The target is a DUF4369 domain-containing protein from Hymenobacteraceae, possibly a single domain of it: MLRIFLSLFLLTAGLSGFAQTAIPVNGAYLAGHYYDRSGQRVDGLLSHAFTQPVKGAPANYLYFKPTPEAKEQKLTVQEVQAFVIGQDSFTVKRDFSINNHDQLPEDFMRVVKSGPLSYYLHYATANTPRRRNVLTHFVEKEGELYRMAIPKNFNEQIMALVSDNKEILKKVKSKEYQFKDLQLLIDEYNLSKSPSPAKL

The starting design is an 85-residue minibinder: DDDEFLSPFDLMRELAEDLVDYMENGNGEEFEEALDELEAFVDPEDVEELKRLLDDLESAPPEERAAKRDELEEYFEEFYDKYMA

Folding the sequences together gives this model.
């Protein structure tokens, strides 16, 4: 019992996937831009950073330099509504929870996919003694955010979100699509909602 | 050091590994720390039950420890499947 149980857990843990996304290098300055709260674009060098969420304060912020020699400026959701660092886009999301304890009125999330289903990543340092860095996955449909923290949340919520596409629903039920396939699933769903140029 | 990112999925895998270490080597500190981190992401009552079973095992007289180990392992398998299957 114990050996079979432990071997099964290790095998399952080793085979269980995660969303395959490029994770930005924390602290590196890259060319990009931000949009202030009025929508004005500002170009320069940007670096993304994050910390632990405290009493609903945002965990994410950016450092900005208009030129490499300039003094850095720390900017948050109070000044910025969106930013781009290299190939990575970030936007403000509102009124969400990243766990049972931390509810955020607003914070930055990395935009991985945009469409009828959107996919975001939230970065934070955990409020625990070990202060582990935690990455939280969100799917958005029709303005509603769904936290995809673990495989059960994926199965229960994603089947409802894709229920109008029977081919994708079938792949989720058969476990052809698992949590690690989230980006592929979203790409397929979004493509199925796009008008076909051939229809014109 | 600080570049590692964990999802709650990764924390669940770590918890399973920490249970193996506890059962093999008696080192429960990492298992308890992993439970505390995971509590934020799962039903808190499940974590409380795991902690109760752990306390029962640690307090058990020698003749009861095998049964308490089996009870903890059985519950952990159900807990893991609830969230990971």
């Amino acid at each position: 019992m114990l050996r079979i149980f432990l071997s099964l857990f290790l095998l399952t843990a080793g085979l269980s996937g995660f969303a395959q996304t490029a994770i930005p290098v924390n602290g590196a300055y890259l060319a990009g831009h931000y949009y202030d709260r009025s929508g004005q674009r500002v170009d320069g060098l940007l670096s993304h950073a994050f910390t632990q969420p405290v009493k609903g304060a945002p965990a994410n912020y950016l450092y900005f330099k208009p030129t490499p020699e300039a003094k850095e400026q720390k900017l948050t959701v109070q000044e910025v509504q969106a930013f781009v660092i290299g190939q990575d886009s970030f936007t403000v999301k509102r009124d969400f929870s990243i766990n049972n304890h931390d509810q955020l009125p607003e914070d930055f999330m990395r935009v991985v996919k945009s469409g009828p289903l959107s996919y975001y990543l939230h970065y934070a340092t955990a409020n625990t003694p070990r202060r582990r860095n935690v990455l939280t996955h969100f799917v958005e449909k029709e303005g509603e955010l769904y936290r995809m923290a673990i495989p059960k949340n994926f199965n229960e919520q994603i089947m409802a979100l894709v229920s109008d596409n029977k081919e994708i629903l079938k792949k989720v039920k058969s476990k052809e699509y698992q949590f690690k396939d989230l980006q592929l699933l979203i790409d397929e769903y979004n493509l199925s909602k796009s008008p076909s140029p051939a229809k014109l | 050091d600080d570049d590692e990112f964990l999802s709650p999925f990764d924390l669940m895998r770590e918890l399973a590994e920490d249970l193996v270490d506890y059962m093999e080597n008696g080192n429960g500190e990492e298992f308890e720390e992993a439970l505390d981190e995971l509590e934020a992401f799962v039903d808190p009552e499940d974590v409380e039950e795991l902690k109760r079973l752990l306390d029962d095992l640690e307090s058990a007289p020698p003749e009861e420890r095998a049964a308490k180990r089996d009870e903890l392992e059985e519950y952990f398998e159900e807990f893991y499947d609830k969230y990971m299957a």

At the site, binder Phe5 lies against a largely hydrophobic patch that includes target Ile23, Phe50, Tyr123 and Leu135. Glutamates on the binder's first two helices face a target loop bearing Arg130 and Arg132. The end of the second helix meets target Asn99, Asn100 and His101, while the first and fourth helices reach target Ile150 and Pro151. Nothing here was measured: all structures and effects on binding are computed. Each mutant is built on, and compared with, the best design so far, called the incumbent.

The first mutation is Glu14 to Pro, in the binder's first helix, where the glutamate forms salt bridges with target Arg130 and Arg132. The predicted outcome is a steep decline in binding. No reliable pose emerges. Proline removes the charge and also lacks the backbone NH that a helix needs, so helix distortion is a plausible cause.

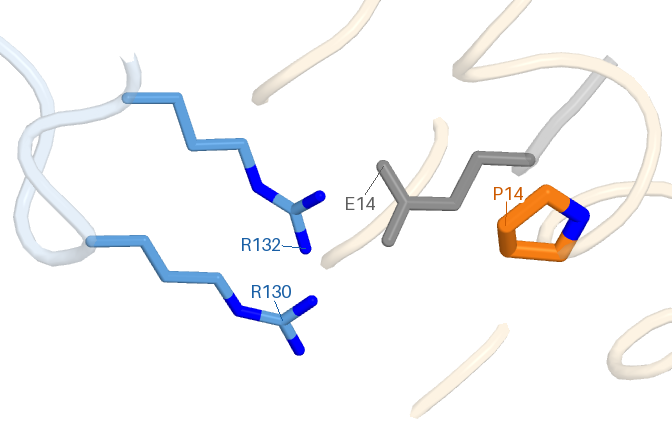
Glu14 to Pro beside target Arg130 and Arg132, with the old side chain gray, the new one orange and target residues blue. Throughout, dashed lines are the polar contacts of just the one model drawn; the description keeps to bonds found in a majority of the models.

Glu33, in the second helix, lies against target Arg130 and pairs with its charge. If it becomes Ser, predicted binding stays about flat. Serine hardly reaches the arginine, and the hydrogen bond from binder Asp2 to target Asn133 disappears. This salt bridge seems dispensable, perhaps because binder Glu30 and Glu37 also engage Arg130.

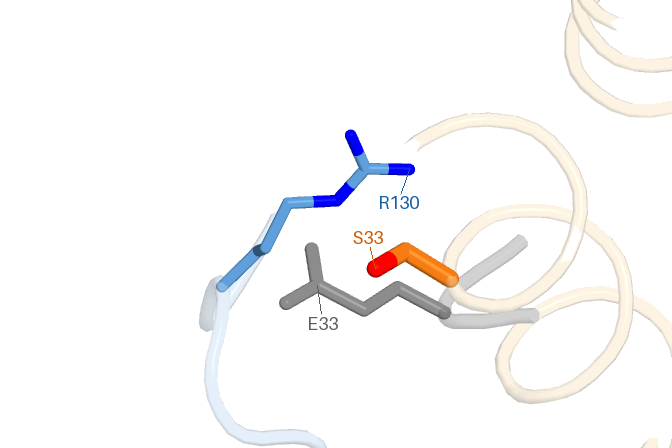
Glu33 to Ser, with target Arg130.

Glu4 to Gln alters a residue in the binder's opening loop that only grazes target Asn133. The modelled complex is likely no different in strength from the incumbent's. Glutamine makes the same marginal contact, suggesting that the charge here contributes little.

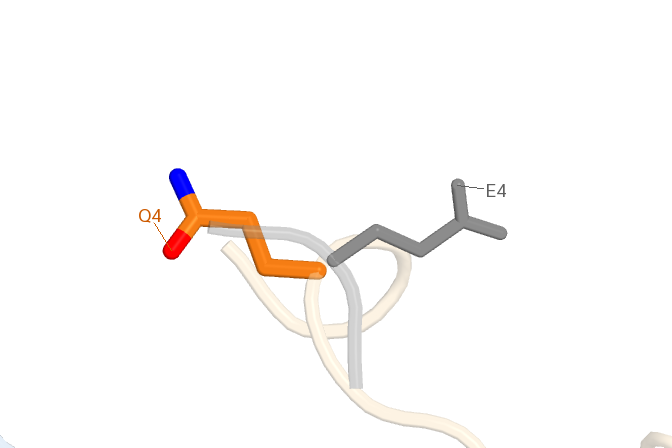
Glu4 to Gln, with no target residue near enough to draw.

Glu39, late in the second helix, hydrogen-bonds to target His101 and, through a backbone bond, to Asn100. The Glu39 to Gln mutant underperforms the incumbent in predicted binding. Its placement on the target is uncertain. Since glutamine keeps the length and can still hydrogen-bond, the carboxylate itself may be what suits the histidine.

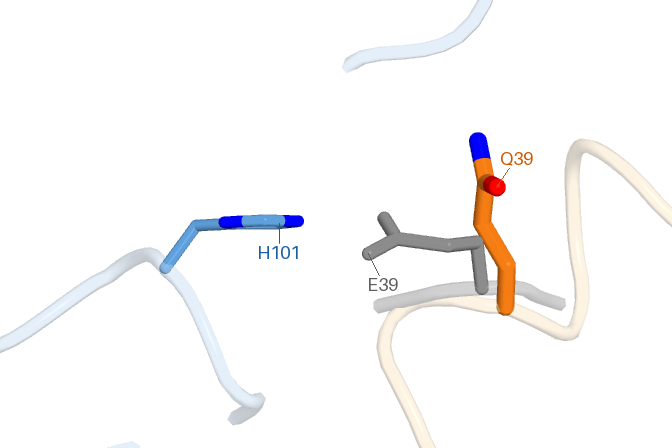
Glu39 to Gln, with target His101.

Binder Ala40 rests on target Asn99 and makes backbone hydrogen bonds with Asn100. What Ala40 to Asp does to computed binding is reduce it. The mutant has no well-defined pose. A larger, charged side chain probably fits poorly where the two backbones approach so closely.

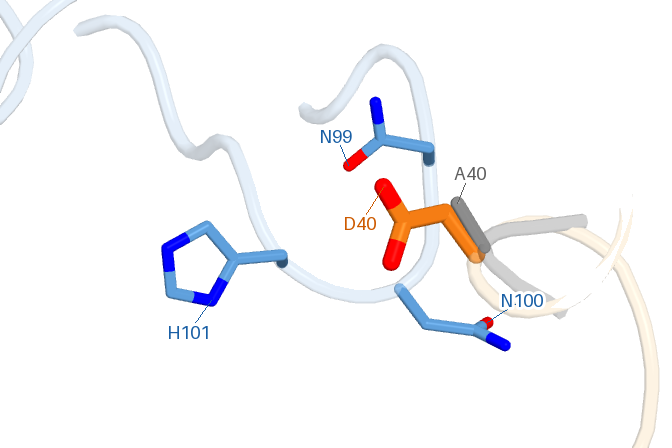
Ala40 to Asp, with target Asn99, Asn100 and His101.

Phe9, in the first helix, sits against target Pro151. Phe9 to Glu is predicted to leave the binder about as able to bind, so it is not kept. Glutamate still meets Pro151, but the pose moves. Binder Phe41 gains contact with target Ile150, for example, while binder Leu6 loses its backbone bond to target Leu135. Gains and losses may cancel.

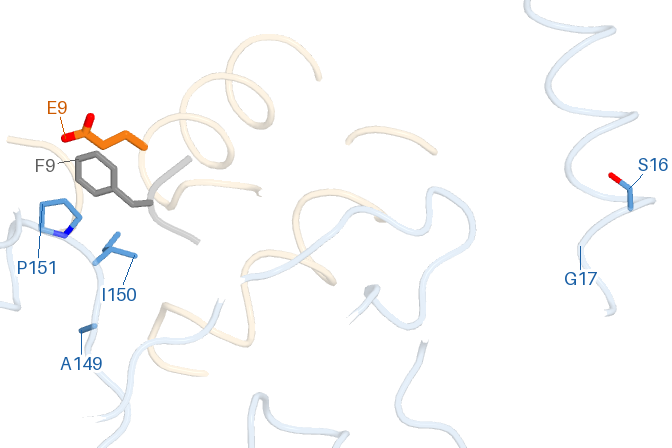
Phe9 to Glu, with target Ser16, Gly17, Ala149, Ile150 and Pro151.

The next mutation is Glu4 to Thr, again at the loop residue that skims target Asn133. The computed outcome is essentially no change. Threonine is just as peripheral, and although binder Phe9 picks up target Ala149, Ile150 and Phe179, no benefit follows. Position 4 appears tolerant.

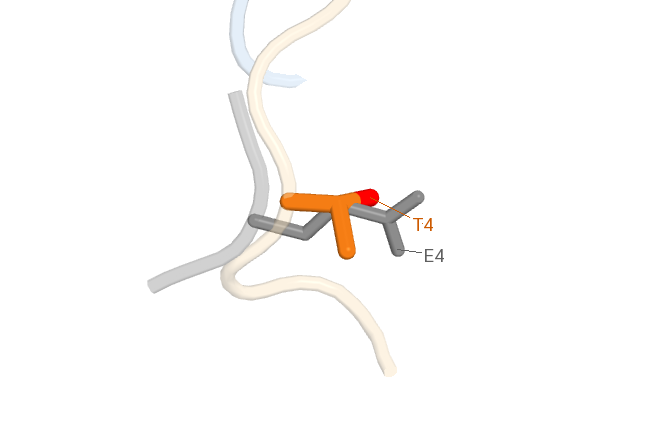
Glu4 to Thr, with no target residue within drawing range.

Phe41, at the end of the second helix, leans on target Asn99. If it is changed to Tyr, predicted binding goes up, and this mutant becomes the incumbent. Tyrosine retains the contact, while the bond from binder Asp2 to target Asn133 is lost. The hydroxyl may suit the partly polar surroundings, but no new hydrogen bond appears to explain the gain.

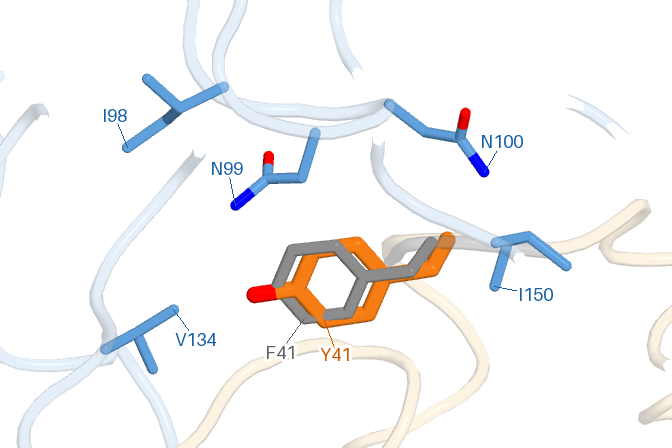
Phe41 to Tyr, with target Ile98, Asn99, Asn100, Val134 and Ile150.

Glu33 to Leu replaces a residue that, in the present incumbent, only brushes target Arg130. The modelled complex is likely tighter, and Leu33 is carried forward. The binder repositions, with leucine lying against Arg130. It probably covers the hydrocarbon part of the arginine side chain, which the short serine could not do.

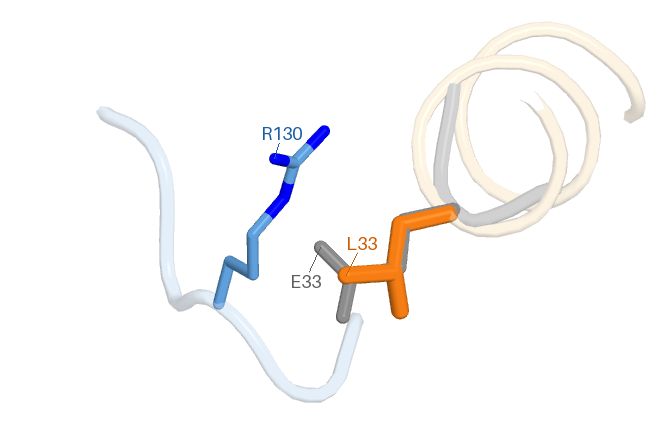
Glu33 to Leu beside target Arg130, with the old binder superimposed on the new pose.

Tyr41 to Phe removes the hydroxyl from the ring that contacts target Asn99. This mutant falls short of the incumbent in predicted binding. The ring still touches Asn99, but the pose changes and a backbone hydrogen bond that binder Ala85 has acquired with target Asn155 is lost. Tyrosine is thus favored with either Glu or Leu at position 33.

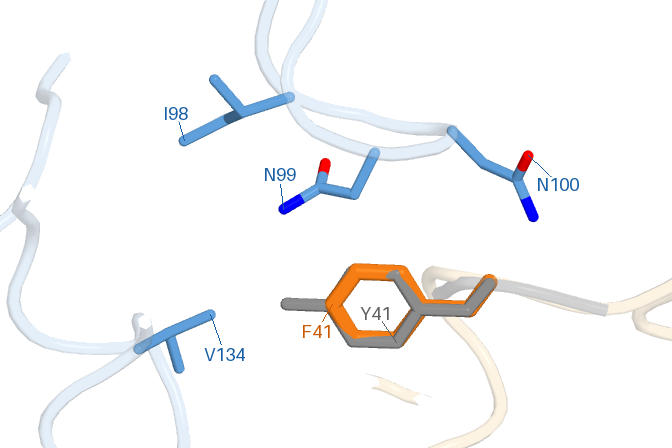
Tyr41 to Phe, with target Ile98, Asn99, Asn100 and Val134.

Glu37, in the second helix, touches target Thr128 and forms salt bridges with Arg130 and Arg132. Shortening it to Asp improves computed binding, giving a new incumbent. Aspartate keeps the salt bridges and hydrogen-bonds to Thr128. As the pose adjusts, binder Ala40 reaches target His101, while the backbone bonds from Glu39 to target Asn100 and from Ala85 to target Asn155 drop out. The shorter side chain seems to place its charge better within the loop.

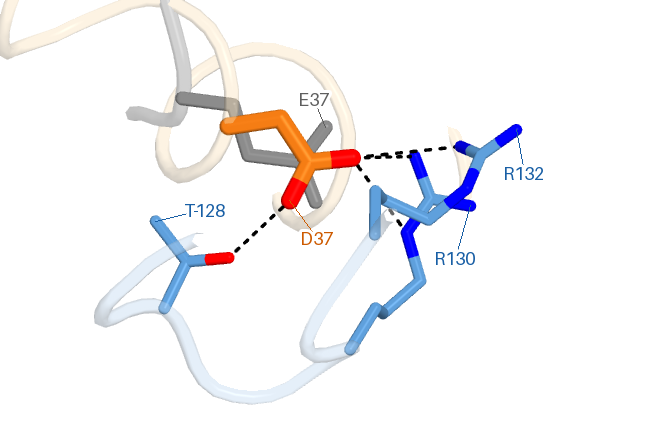
Glu37 to Asp, with target Thr128, Arg130 and Arg132.

Binder Glu39 still hydrogen-bonds to target His101. Glu39 to Leu is predicted to leave the binder far less able to bind. In the altered pose, leucine scarcely meets Asn100 or His101, and its side chain cannot hydrogen-bond. Together with the glutamine result, this points to a preference for an acid.

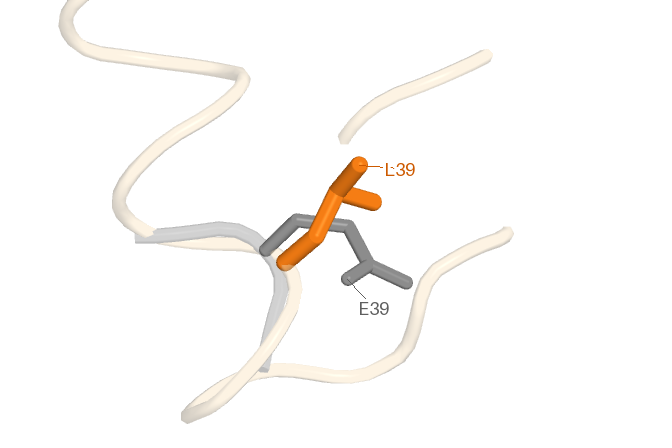
Glu39 to Leu, with the old binder overlaid on the new pose and no target residue close enough to show.

Phe76 to Leu changes a fourth-helix residue with no persistent target contact. The predicted outcome is a decline. Leucine makes no lasting contact either, yet the binder moves and its Ala40 loses target His101. The effect may be indirect, through the binder's internal packing.

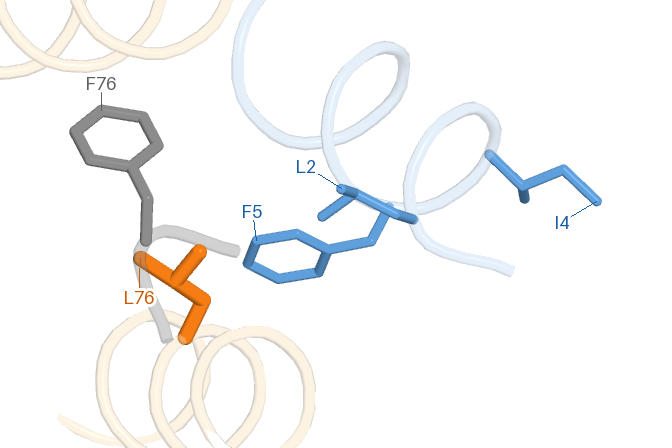
Phe76 to Leu, with the target's Leu2, Ile4 and Phe5.

Binder Phe9 now contacts both target Pro151 and Phe179. If Phe9 to Glu is applied to this incumbent, predicted binding rises, and the mutation is kept. Glutamate preserves both contacts. The binder resettles so that its Tyr83 lies against target Lys152 and its Ala85 regains target Asn155, although its Leu6 leaves target Arg132. The gain may come from this repositioning. The same mutation was neutral before Tyr41, Leu33 and Asp37 were present, so its value appears to depend on context.

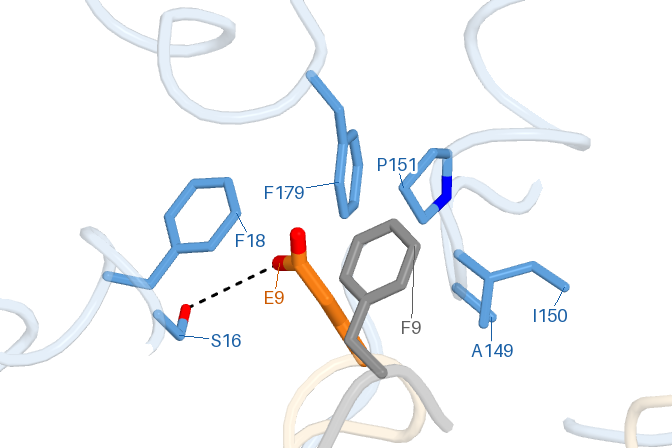
Phe9 to Glu, with target Ser16, Phe18, Ala149, Ile150, Pro151 and Phe179.

Leu11, in the first helix, makes only glancing contact with target Arg132 and Val134. With Leu11 to Asp, the modelled complex is likely much looser than the incumbent's. No dependable pose is found, despite the nearby positive charge. Aspartate favors helices less than leucine does and may disrupt hydrophobic packing around this position.

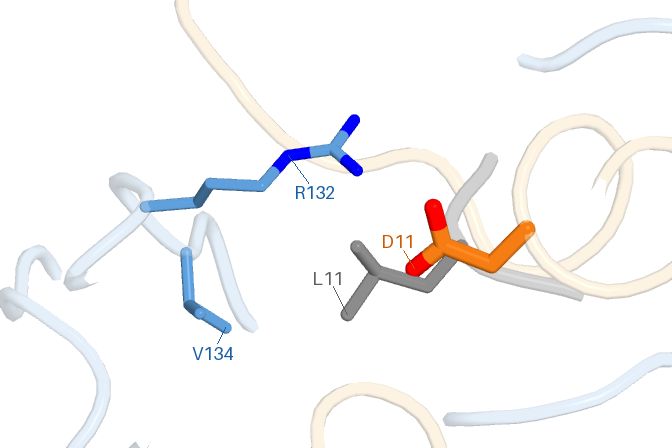
Leu11 to Asp, with target Arg132 and Val134.

Glu14 to Ala removes a side chain whose remaining salt bridge is with target Arg132. In predicted binding this mutant roughly parallels the incumbent, which stays in place. Alanine has no stable target contact, so the salt bridge appears expendable here. This suggests that the earlier proline penalty arose mainly from the backbone, although the two were tested in different backgrounds.

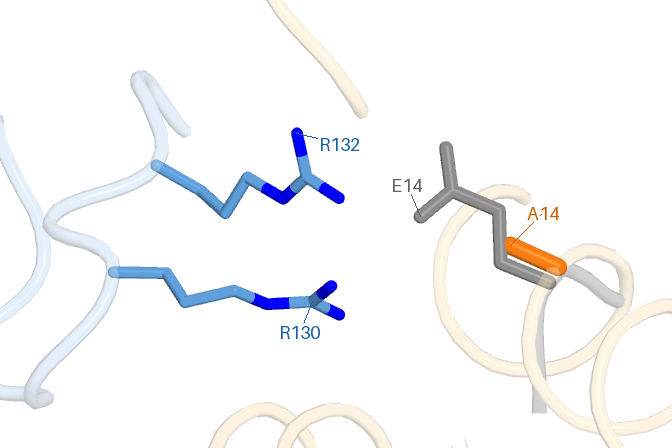
Glu14 to Ala, with target Arg130 and Arg132.

The best design carries Phe9 to Glu, Glu33 to Leu, Glu37 to Asp and Phe41 to Tyr. Its interface is modelled with confidence, and it is predicted to bind far better than the starting design: DDDEFLSPEDLMRELAEDLVDYMENGNGEEFELALDDLEAYVDPEDVEELKRLLDDLESAPPEERAAKRDELEEYFEEFYDKYMA

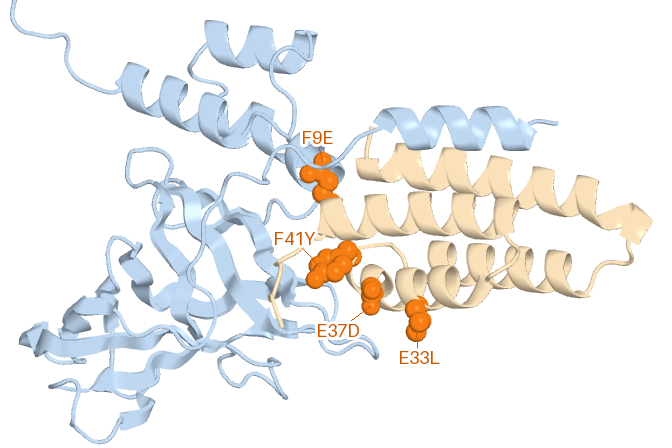
The final complex, with the target pale blue, the binder pale orange and side chains that differ from the start as orange spheres.

The predictions favor a binder that meets the target's arginine loop with a short acid at position 37, pairing with Arg130 and Arg132 and hydrogen-bonding to Thr128, and with leucine at 33 against Arg130. Along target Asn99 to His101, they favor glutamate at 39, a small residue such as alanine at 40, and tyrosine at 41. Glutamate at 9, beside target Pro151 and Phe179, is favored only in the later background.

The modelled interface also rests on binder Phe5 in the hydrophobic patch, the Leu6 backbone paired with target Asn133 and Leu135, Glu30 on target Arg130, and Tyr83 to Ala85 along target Ile150 to Asn155, though none of these was mutated. Position 4 tolerates glutamine or threonine, and position 14 tolerates alanine. The predictions disfavor proline at 14, aspartate at 11 or 40, loss of the acid at 39, and leucine in place of Phe76.